Engineer: The site on this putative phosphinothricin acetyltransferase, YwnH from Neisseriaceae, mixes acidic groups, glutamine amides and hydrophobic side chains across helices, strands and loops. How does a nanobody cover the greasy parts while giving the polar ones partners to replace water?

The target is: MILSLATREELPEIVSIYNSTVASRQVTADLQPVTVAQREAWFQAHQRKNRPLYVLKDVSGCVIAWSSFSDYYPRAAYDRTAEISIYVHEQQRGKGLGRLVLTQMLERAPQLGIHKITAVIFAHNQPSLSLFEQFGFEQWGFLPQVCEWDNVLADIIILGKTV

The starting nanobody is: QVQLVESGGALVQPGGSLRLSCAASGFTLSDYYKRWYRQAPGKEREWVAGMTRDGSYISYEDSVKGRFTISRDDARNTVYLQMNSLKPEDTAVYYCNVLGSGSYWGQGTQVTVSS

In silico complex, binder last:
């Protein structure tokens, strides 16, 4: 299975996968599901050559995972630094798809002109931290209690890798 | 000087138990996420167990759930891994790690499960 560039027709499936992670409080800092309309500008931001949005599809053509390179920070000096996100369909987890996707993203990063990759992860999201650590990502930052919901204060880890 | 020192690794028979200790110096463990990792021969290092800074949430890798228990003693600045019902597949070097304003690793302690 190979990552391919996401089409607009796939955006609803991408949003559905993203929304499946909201309730767990393990993956995203969004506290409510997002709509396809709310993700239109985000989709357009990934039509840039060096900031792609990819999908992984099964043999039936269903989207089972997606991944993106996004701006780390919107200033010219950061252009060679990108933030990676990886999302796996909830019914497809535990099958090594996160490892498969991360492998392909790392292979493509140099060709996109990316020199540094960051991953922004909740400190309590051990599966995600472990995945990235296995690929040589290291802790570059710790942001204590910057996320808050209900009666919870959550820490953020910034993992980084040079490619 | 920041240091993590693991101890308690040994050779044990299948079904046996061990308690690993990780003593911290130069920083306060209760400010950090406490984690145990292991590395079997020929394999990548894998996460085994973790505990949040205040101990309010504990998590385990699936293959060790119900057999391993992470715990702490804040007065001794030490984190533990109690390993029960050990299997040959648990043979590895076990590492203590902390995550917070920095990430620090111990040197590892060898656990061997063999007849």
């Amino acid at each position: 299975m190979i990552l391919s560039l996401a089409t607009r027709e796939e955006l609803p499936e991408i949003v559905s996968i993203y929304n499946s992670t909201v309730a767990s409080r393990q993956v995203t800092a969004d506290l409510q599901p997002v709509t396809v309309a709310q993700r239109e500008a985000w989709f357009q931001a990934h039509q840039r050559k060096n900031r792609p949005l990819y999908v992984l599809k099964d043999v039936s053509g269903c989207v089972i995972a997606w991944s993106s390179f996004s701006d780390y920070y919107p200033r010219a000096a950061y252009d060679r630094t990108a933030e990676i996100s990886i999302y796996v369909h909830e019914q497809q987890r535990g099958k090594g798809l996160g490892r498969l996707v991360l492998t392909q993203m790392l292979e493509r990063a140099p060709q996109l002109g990316i020199h540094k990759i960051t991953a922004v992860i909740f400190a309590h999201n051990q599966p995600s931290l472990s995945l990235f650590e296995q690929f040589g990502f290291e802790q570059w930052g710790f942001l204590p209690q910057v996320c808050e919901w209900d009666n919870v204060l959550a820490d953020i880890i910034i993992l980084g890798k040079t490619v | 000087q920041v240091q993590l020192v693991e101890s308690g690794g040994a050779l044990v028979q299948p079904g046996g138990s061990l308690r690993l200790s990780c003593a911290a110096s130069g920083f306060t463990l209760s400010d950090y996420y406490k984690r145990w990792y292991r590395q079997a021969p020929g394999k990548e290092r894998e996460w085994v167990a973790g505990m949040t800074r205040d101990g309010s949430y504990i998590s385990y890798e699936d293959s060790v759930k119900g057999r391993f228990t992470i715990s702490r003693d804040d007065a001794r600045n030490t984190v533990y891994l109690q390993m029960n019902s050990l299997k040959p597949e648990d043979t590895a070097v076990y590492y203590c790690n902390v995550l917070g304003s920095g990430s620090y690793w111990g040197q590892g302690t060898q656990v061997t499960v063999s007849s």

Analyst: Numbering runs sequentially along each chain, with no antibody scheme. All structures and binding effects here are computed, and experiments would have to confirm them.

At the start, the binder's CDR1 uses Y33 to pack against the target's A123 and D155, hydrogen bonding to the latter, and R35 to form a salt bridge with E133. From the framework, Y37 bonds to E133, W47 rests on Q126, and E44 pairs with the target's R99. R53 in CDR2 pairs with D155. In CDR3, L99 lies against Q139 and I157, and the G100 backbone bonds to Q139.

Engineer: Edits always refer to the binder, and each variant is compared with the parent, the best design so far. What does L99N do?

Analyst: Predicted binding is far weaker. Leucine covers the target's Q139 and I157, whereas the asparagine variant has no reliable pose. A short, polar amide is probably a poor cover for the hydrocarbon of I157.

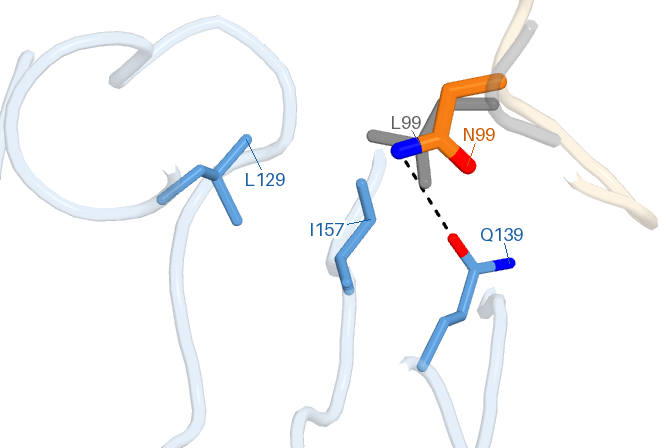
L99N is shown near target L129, Q139 and I157, with the old side chain gray, the new one orange and target residues blue. Each close-up shows one of several predicted models, with close polar atoms joined by dashes; the discussion ignores those that don't recur across predictions.

Engineer: And R35Q together with L99M?

Analyst: That variant is much less likely to bind, by the model, and cannot be placed with confidence. Glutamine lacks the charge that R35 offers the target's E133, and methionine puts a more flexible chain where leucine meets Q139 and I157. Either could be responsible.

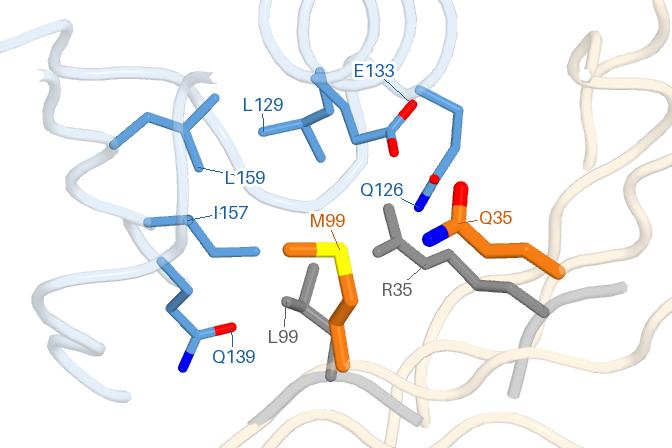
R35Q and L99M are shown with target residues including E133, Q139 and I157.

Engineer: What about L99I with S101R?

Analyst: The pair is predicted to be advantageous, and this variant becomes the parent. Isoleucine keeps the contact with the target's I157 but gives up Q139. Serine 101 only grazes Q139 and F142, while arginine packs against F142. Its long chain and flat, charged tip can suit an aromatic ring, though the two edits' contributions are not separated.

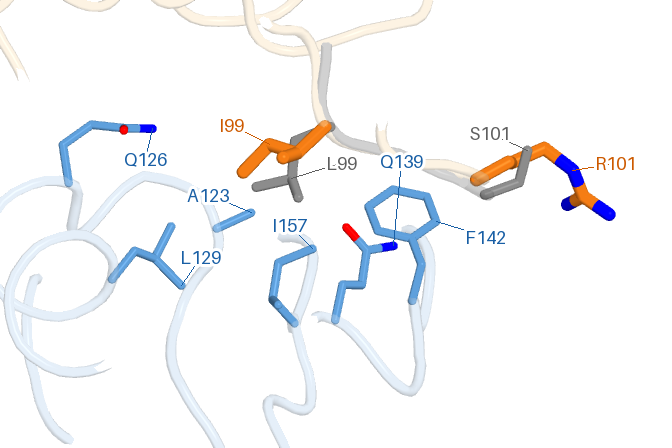
L99I and S101R appear with target residues including Q139, F142 and I157.

Engineer: How does I99Y compare?

Analyst: Predicted binding is stronger, so tyrosine is carried forward. Where isoleucine packs only on the target's I157, the ring also reaches A123, Q126 and L129, and the residue hydrogen bonds to Q126 and the A123 backbone. Tyrosine seems to suit this patch by combining a broad nonpolar face with a polar tip. Elsewhere, the binder's S59 and G50 backbone gain bonds to Q126, and Y57 settles against the target's Q26.

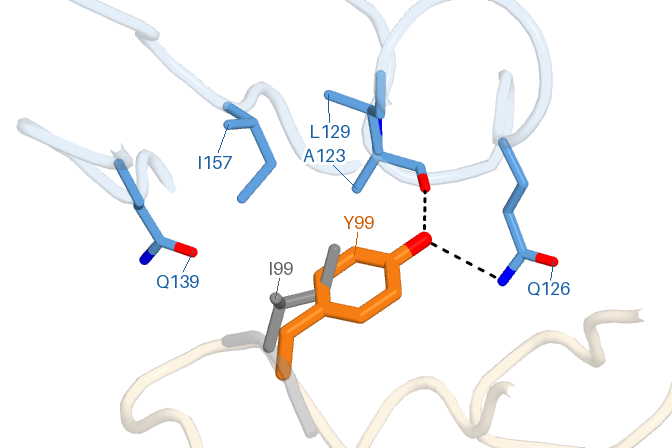
I99Y is shown among target A123, Q126, L129, Q139 and I157.

Engineer: What happens with R35L?

Analyst: It is predicted to destabilize the complex severely. In the parent, R35 lies against the target's Q126 and forms the salt bridge with E133. With leucine, no dependable pose emerges. This edit stands alone, and it suggests that hydrophobic bulk cannot replace a long, positive side chain beside that carboxylate.

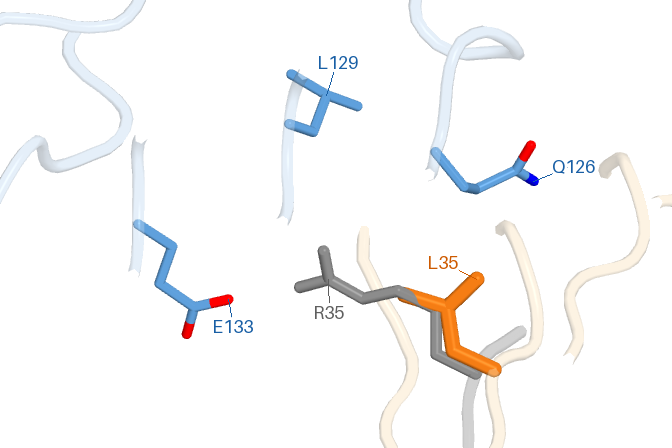
R35L is drawn with target Q126, L129 and E133.

Engineer: And Y33F combined with R35N?

Analyst: Predicted binding is much weaker, again with no trustworthy pose. Y33 packs on the target's A123, H124 and D155, and phenylalanine lacks the hydroxyl for bonding to D155. Asparagine is too short and neutral to reproduce the bridge to E133. Every variant that drops R35 fares badly, so the value of the Y33 hydroxyl remains uncertain.

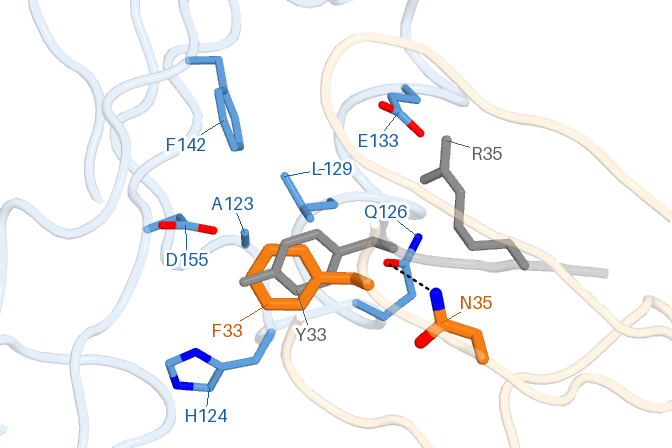
Y33F and R35N appear with target residues including A123, H124, E133 and D155.

Engineer: What does R53K do in CDR2?

Analyst: It is predicted to be tolerated, with no clear gain, so the parent keeps arginine. Both side chains form a salt bridge with the target's D155. Either positive group apparently serves here.

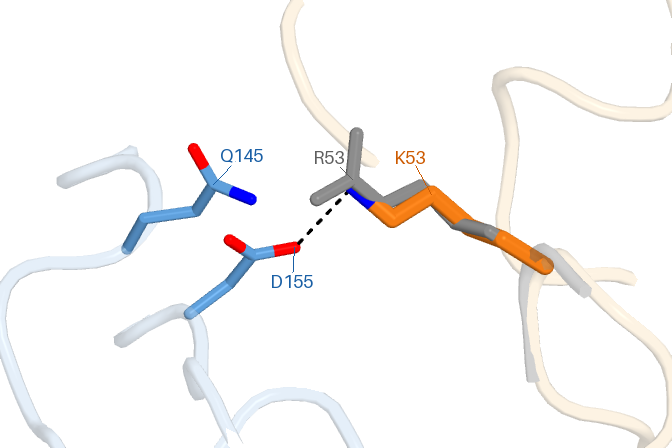
R53K is shown beside target Q145 and D155.

Engineer: What about Y99Q with G100Y?

Analyst: Together they are predicted to be highly damaging. Glutamine keeps the target's I157 and bonds to Q139, but loses tyrosine's contacts with A123, Q126 and L129. The new ring at 100 lies on F142, while glycine's backbone bond to Q139 disappears. The binder's G50 and S59 also lose their bonds to Q126, although W47 gains one. The new contacts seem a poor exchange, but neither edit can be blamed alone.

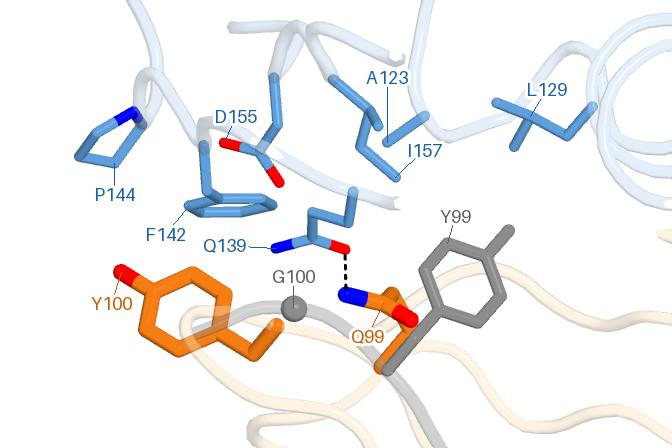
Y99Q and G100Y are drawn with target residues including A123, L129, Q139, F142 and I157.

Engineer: How do Y57G and S59V fare together?

Analyst: They are predicted to stabilize the complex, and both enter the parent. Glycine gives up tyrosine's contact with the target's Q26. Valine trades serine's hydrogen bond to Q126 for packing on Q126 and P127, and the binder's W47 gains a bond to Q126 as G50 loses its own. A small hydrophobic group plausibly suits the proline ring, though removing the tyrosine could also contribute.

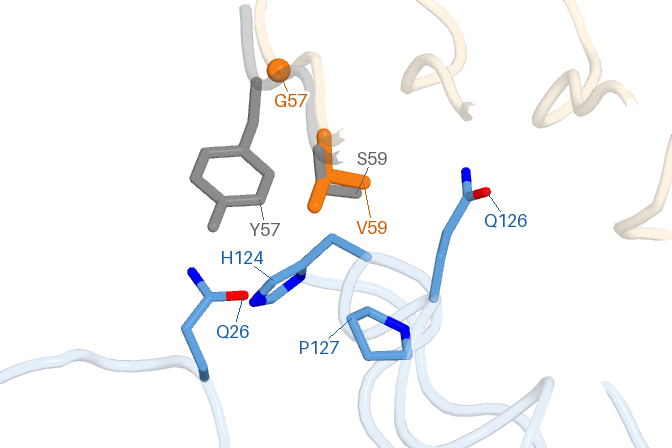
Y57G and S59V are shown with target Q26, H124, Q126 and P127.

Engineer: And R53K with I58T?

Analyst: Predicted binding is essentially unchanged, and neither edit is kept. Lysine preserves the bridge to the target's D155. Neither isoleucine nor threonine at 58 makes a lasting contact with the target, which fits the lack of effect.

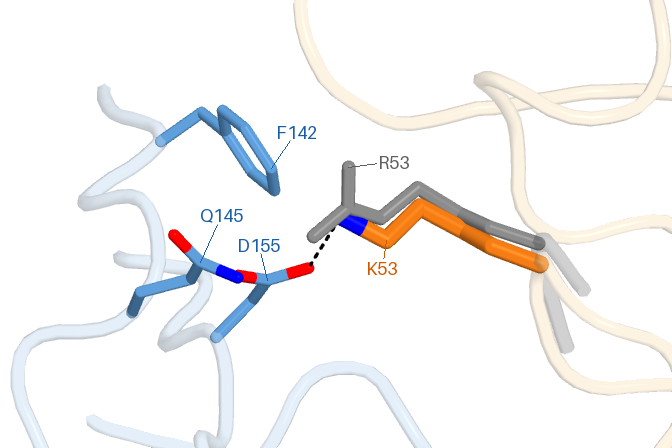
R53K appears with target F142, Q145 and D155.

Engineer: What follows from Y99I and R101L?

Analyst: By the model, this variant is far less likely to bind, and its pose is uncertain. Isoleucine cannot make tyrosine's side-chain hydrogen bonds around the target's A123 and Q126, and leucine replaces the arginine lying on F142. An earlier parent holds a pose with I99 alongside R101, so losing both residues may be especially costly, though CDR2 also differs now.

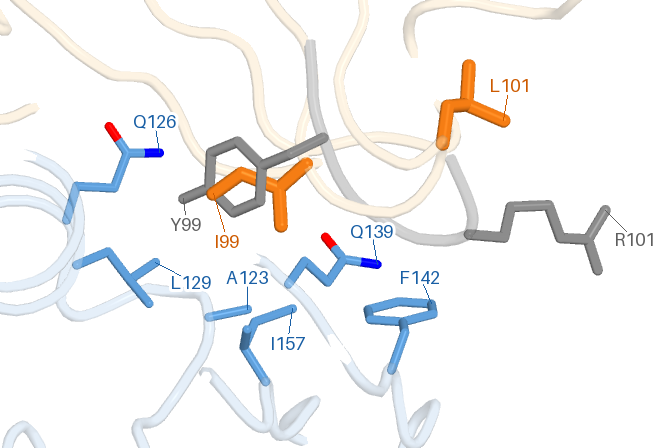
Y99I and R101L are shown with target residues including A123, Q126, F142 and I157.

Engineer: What about G50Q with R101M?

Analyst: Predicted binding is far weaker. Glycine 50 hardly meets the target's Q126, whereas glutamine packs on it and bonds to both Q126 and the A123 backbone. Methionine still lies on F142. However, the binder's W47 loses its bond to Q126 and its packing on P127, and R35 switches from packing on Q126 to bonding with it. Glutamine may crowd its neighbors, or the charge at 101 may matter. Added hydrogen bonds do not guarantee a better design.

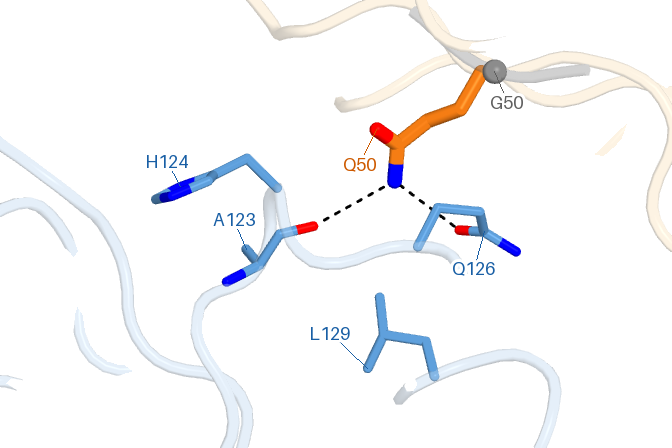
G50Q is drawn with target A123, H124, Q126 and L129.

Engineer: How does K34T in CDR1 do?

Analyst: The variant is about as likely to bind as the parent, by the model, so lysine stays. K34 only brushes the target's Q126, and T34 bonds to it through the backbone. That extra bond brings no evident benefit.

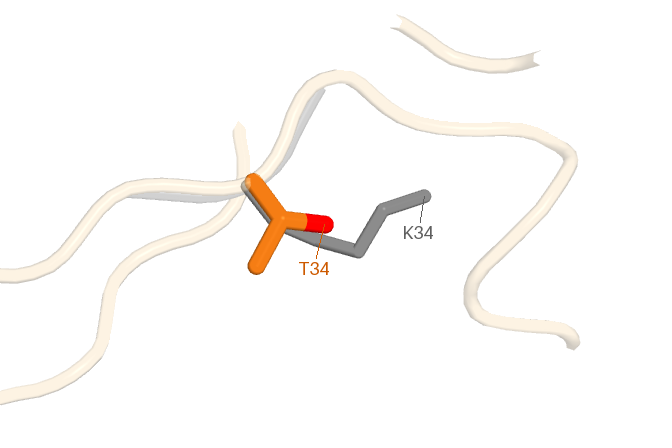
K34T is shown with no target residue close enough to be drawn.

Engineer: And G100D with R101S?

Analyst: The combination is predicted to destabilize the complex. Aspartate keeps the backbone bond to the target's Q139 and adds packing on F142, while serine still touches F142 and gains its own backbone bond to Q139. These contacts do not explain the decline. Losing a positive charge and adding a negative one near an aromatic ring is one possible cause.

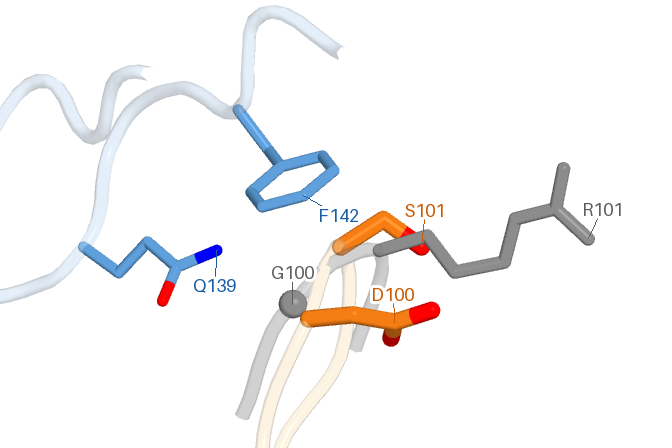
G100D and R101S appear beside target Q139 and F142.

Engineer: What if the two residues swap places, G100R with R101G?

Analyst: The swap is predicted to be very damaging, and no convincing pose remains. The parent bonds to the target's Q139 through G100 and covers F142 with R101. Net charge is unchanged, so placement appears to matter: the loop may need glycine's flexibility at 100, a side chain at 101, or both.

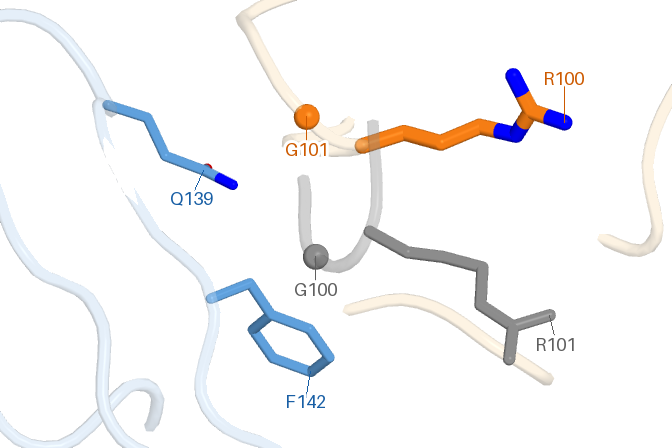
G100R and R101G are shown near target Q139 and F142, with the variant laid onto the parent's pose.

Engineer: What does R53K alone do on the current parent?

Analyst: Predicted binding stays about the same, and arginine remains. Lysine again pairs with the target's D155, so the nearby edits at 57 and 59 do not seem to change what this position accepts.

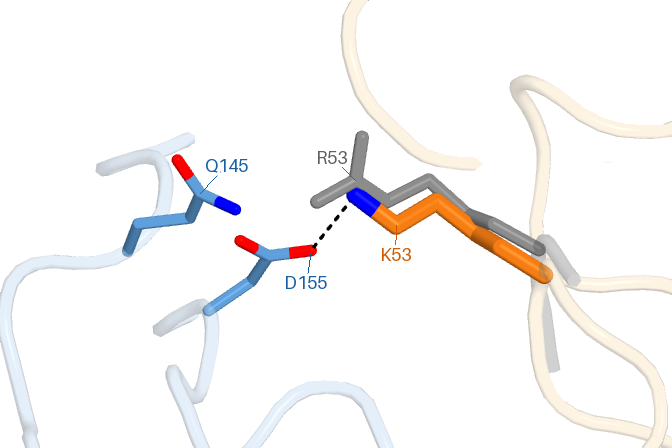
R53K is drawn near target Q145 and D155.

Engineer: And R53K together with Y99L?

Analyst: Predicted binding is weaker. Lysine keeps the bridge to the target's D155, but leucine retains only I157, losing tyrosine's hydrogen bonds and its packing on A123, Q126 and L129. The binder's W47 also loses its bond to Q126, and V59 its packing there. Since R53K alone is neutral on this parent, Y99L is the likely cause.

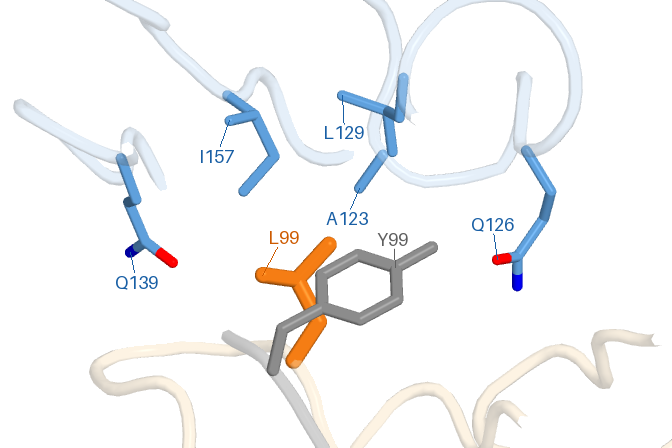
Y99L is shown among target A123, Q126, L129, Q139 and I157.

Engineer: Which design comes out best overall?

Analyst: The one carrying Y57G, S59V, L99Y and S101R relative to the start. Its predicted binding is far stronger, and its interface is modelled with confidence.

Its sequence is: QVQLVESGGALVQPGGSLRLSCAASGFTLSDYYKRWYRQAPGKEREWVAGMTRDGSGIVYEDSVKGRFTISRDDARNTVYLQMNSLKPEDTAVYYCNVYGRGSYWGQGTQVTVSS

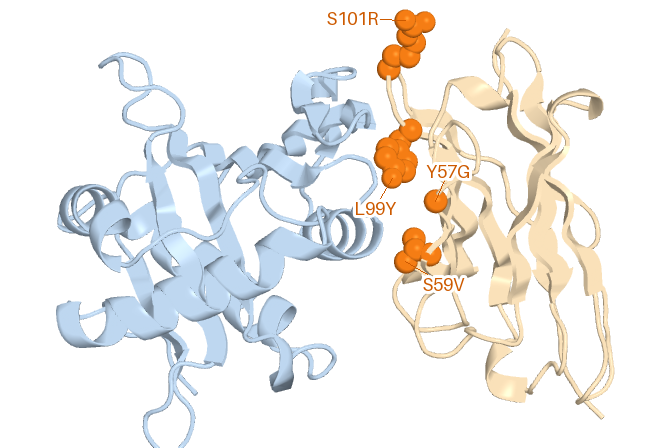
The whole final complex is shown with the target pale blue, the binder pale orange and the side chains that differ from the start as orange spheres.

Engineer: So what does this target want from a binder?

Analyst: The predictions favor partners for both of its acidic residues. E133 pairs with arginine at binder position 35, supported by Y37. D155 takes arginine or lysine at 53, alongside Y33. At 99 they favor tyrosine, which spans the target's A123, L129 and I157 while bonding to Q126 and the A123 backbone.

Around the target's Q126 and P127, the favored arrangement is W47 with a small hydrophobic V59, accompanied by glycines at 50 and 57. Along Q139 and F142, it is glycine at 100 followed by arginine at 101. The evidence for these positions comes from paired edits or contacts alone, so it is less firm.

The predictions argue against neutral replacements for R35, smaller aliphatic or amide side chains at 99, and rearranging the glycine and arginine in CDR3. They also caution against adding a contact that costs the neighboring residues their own.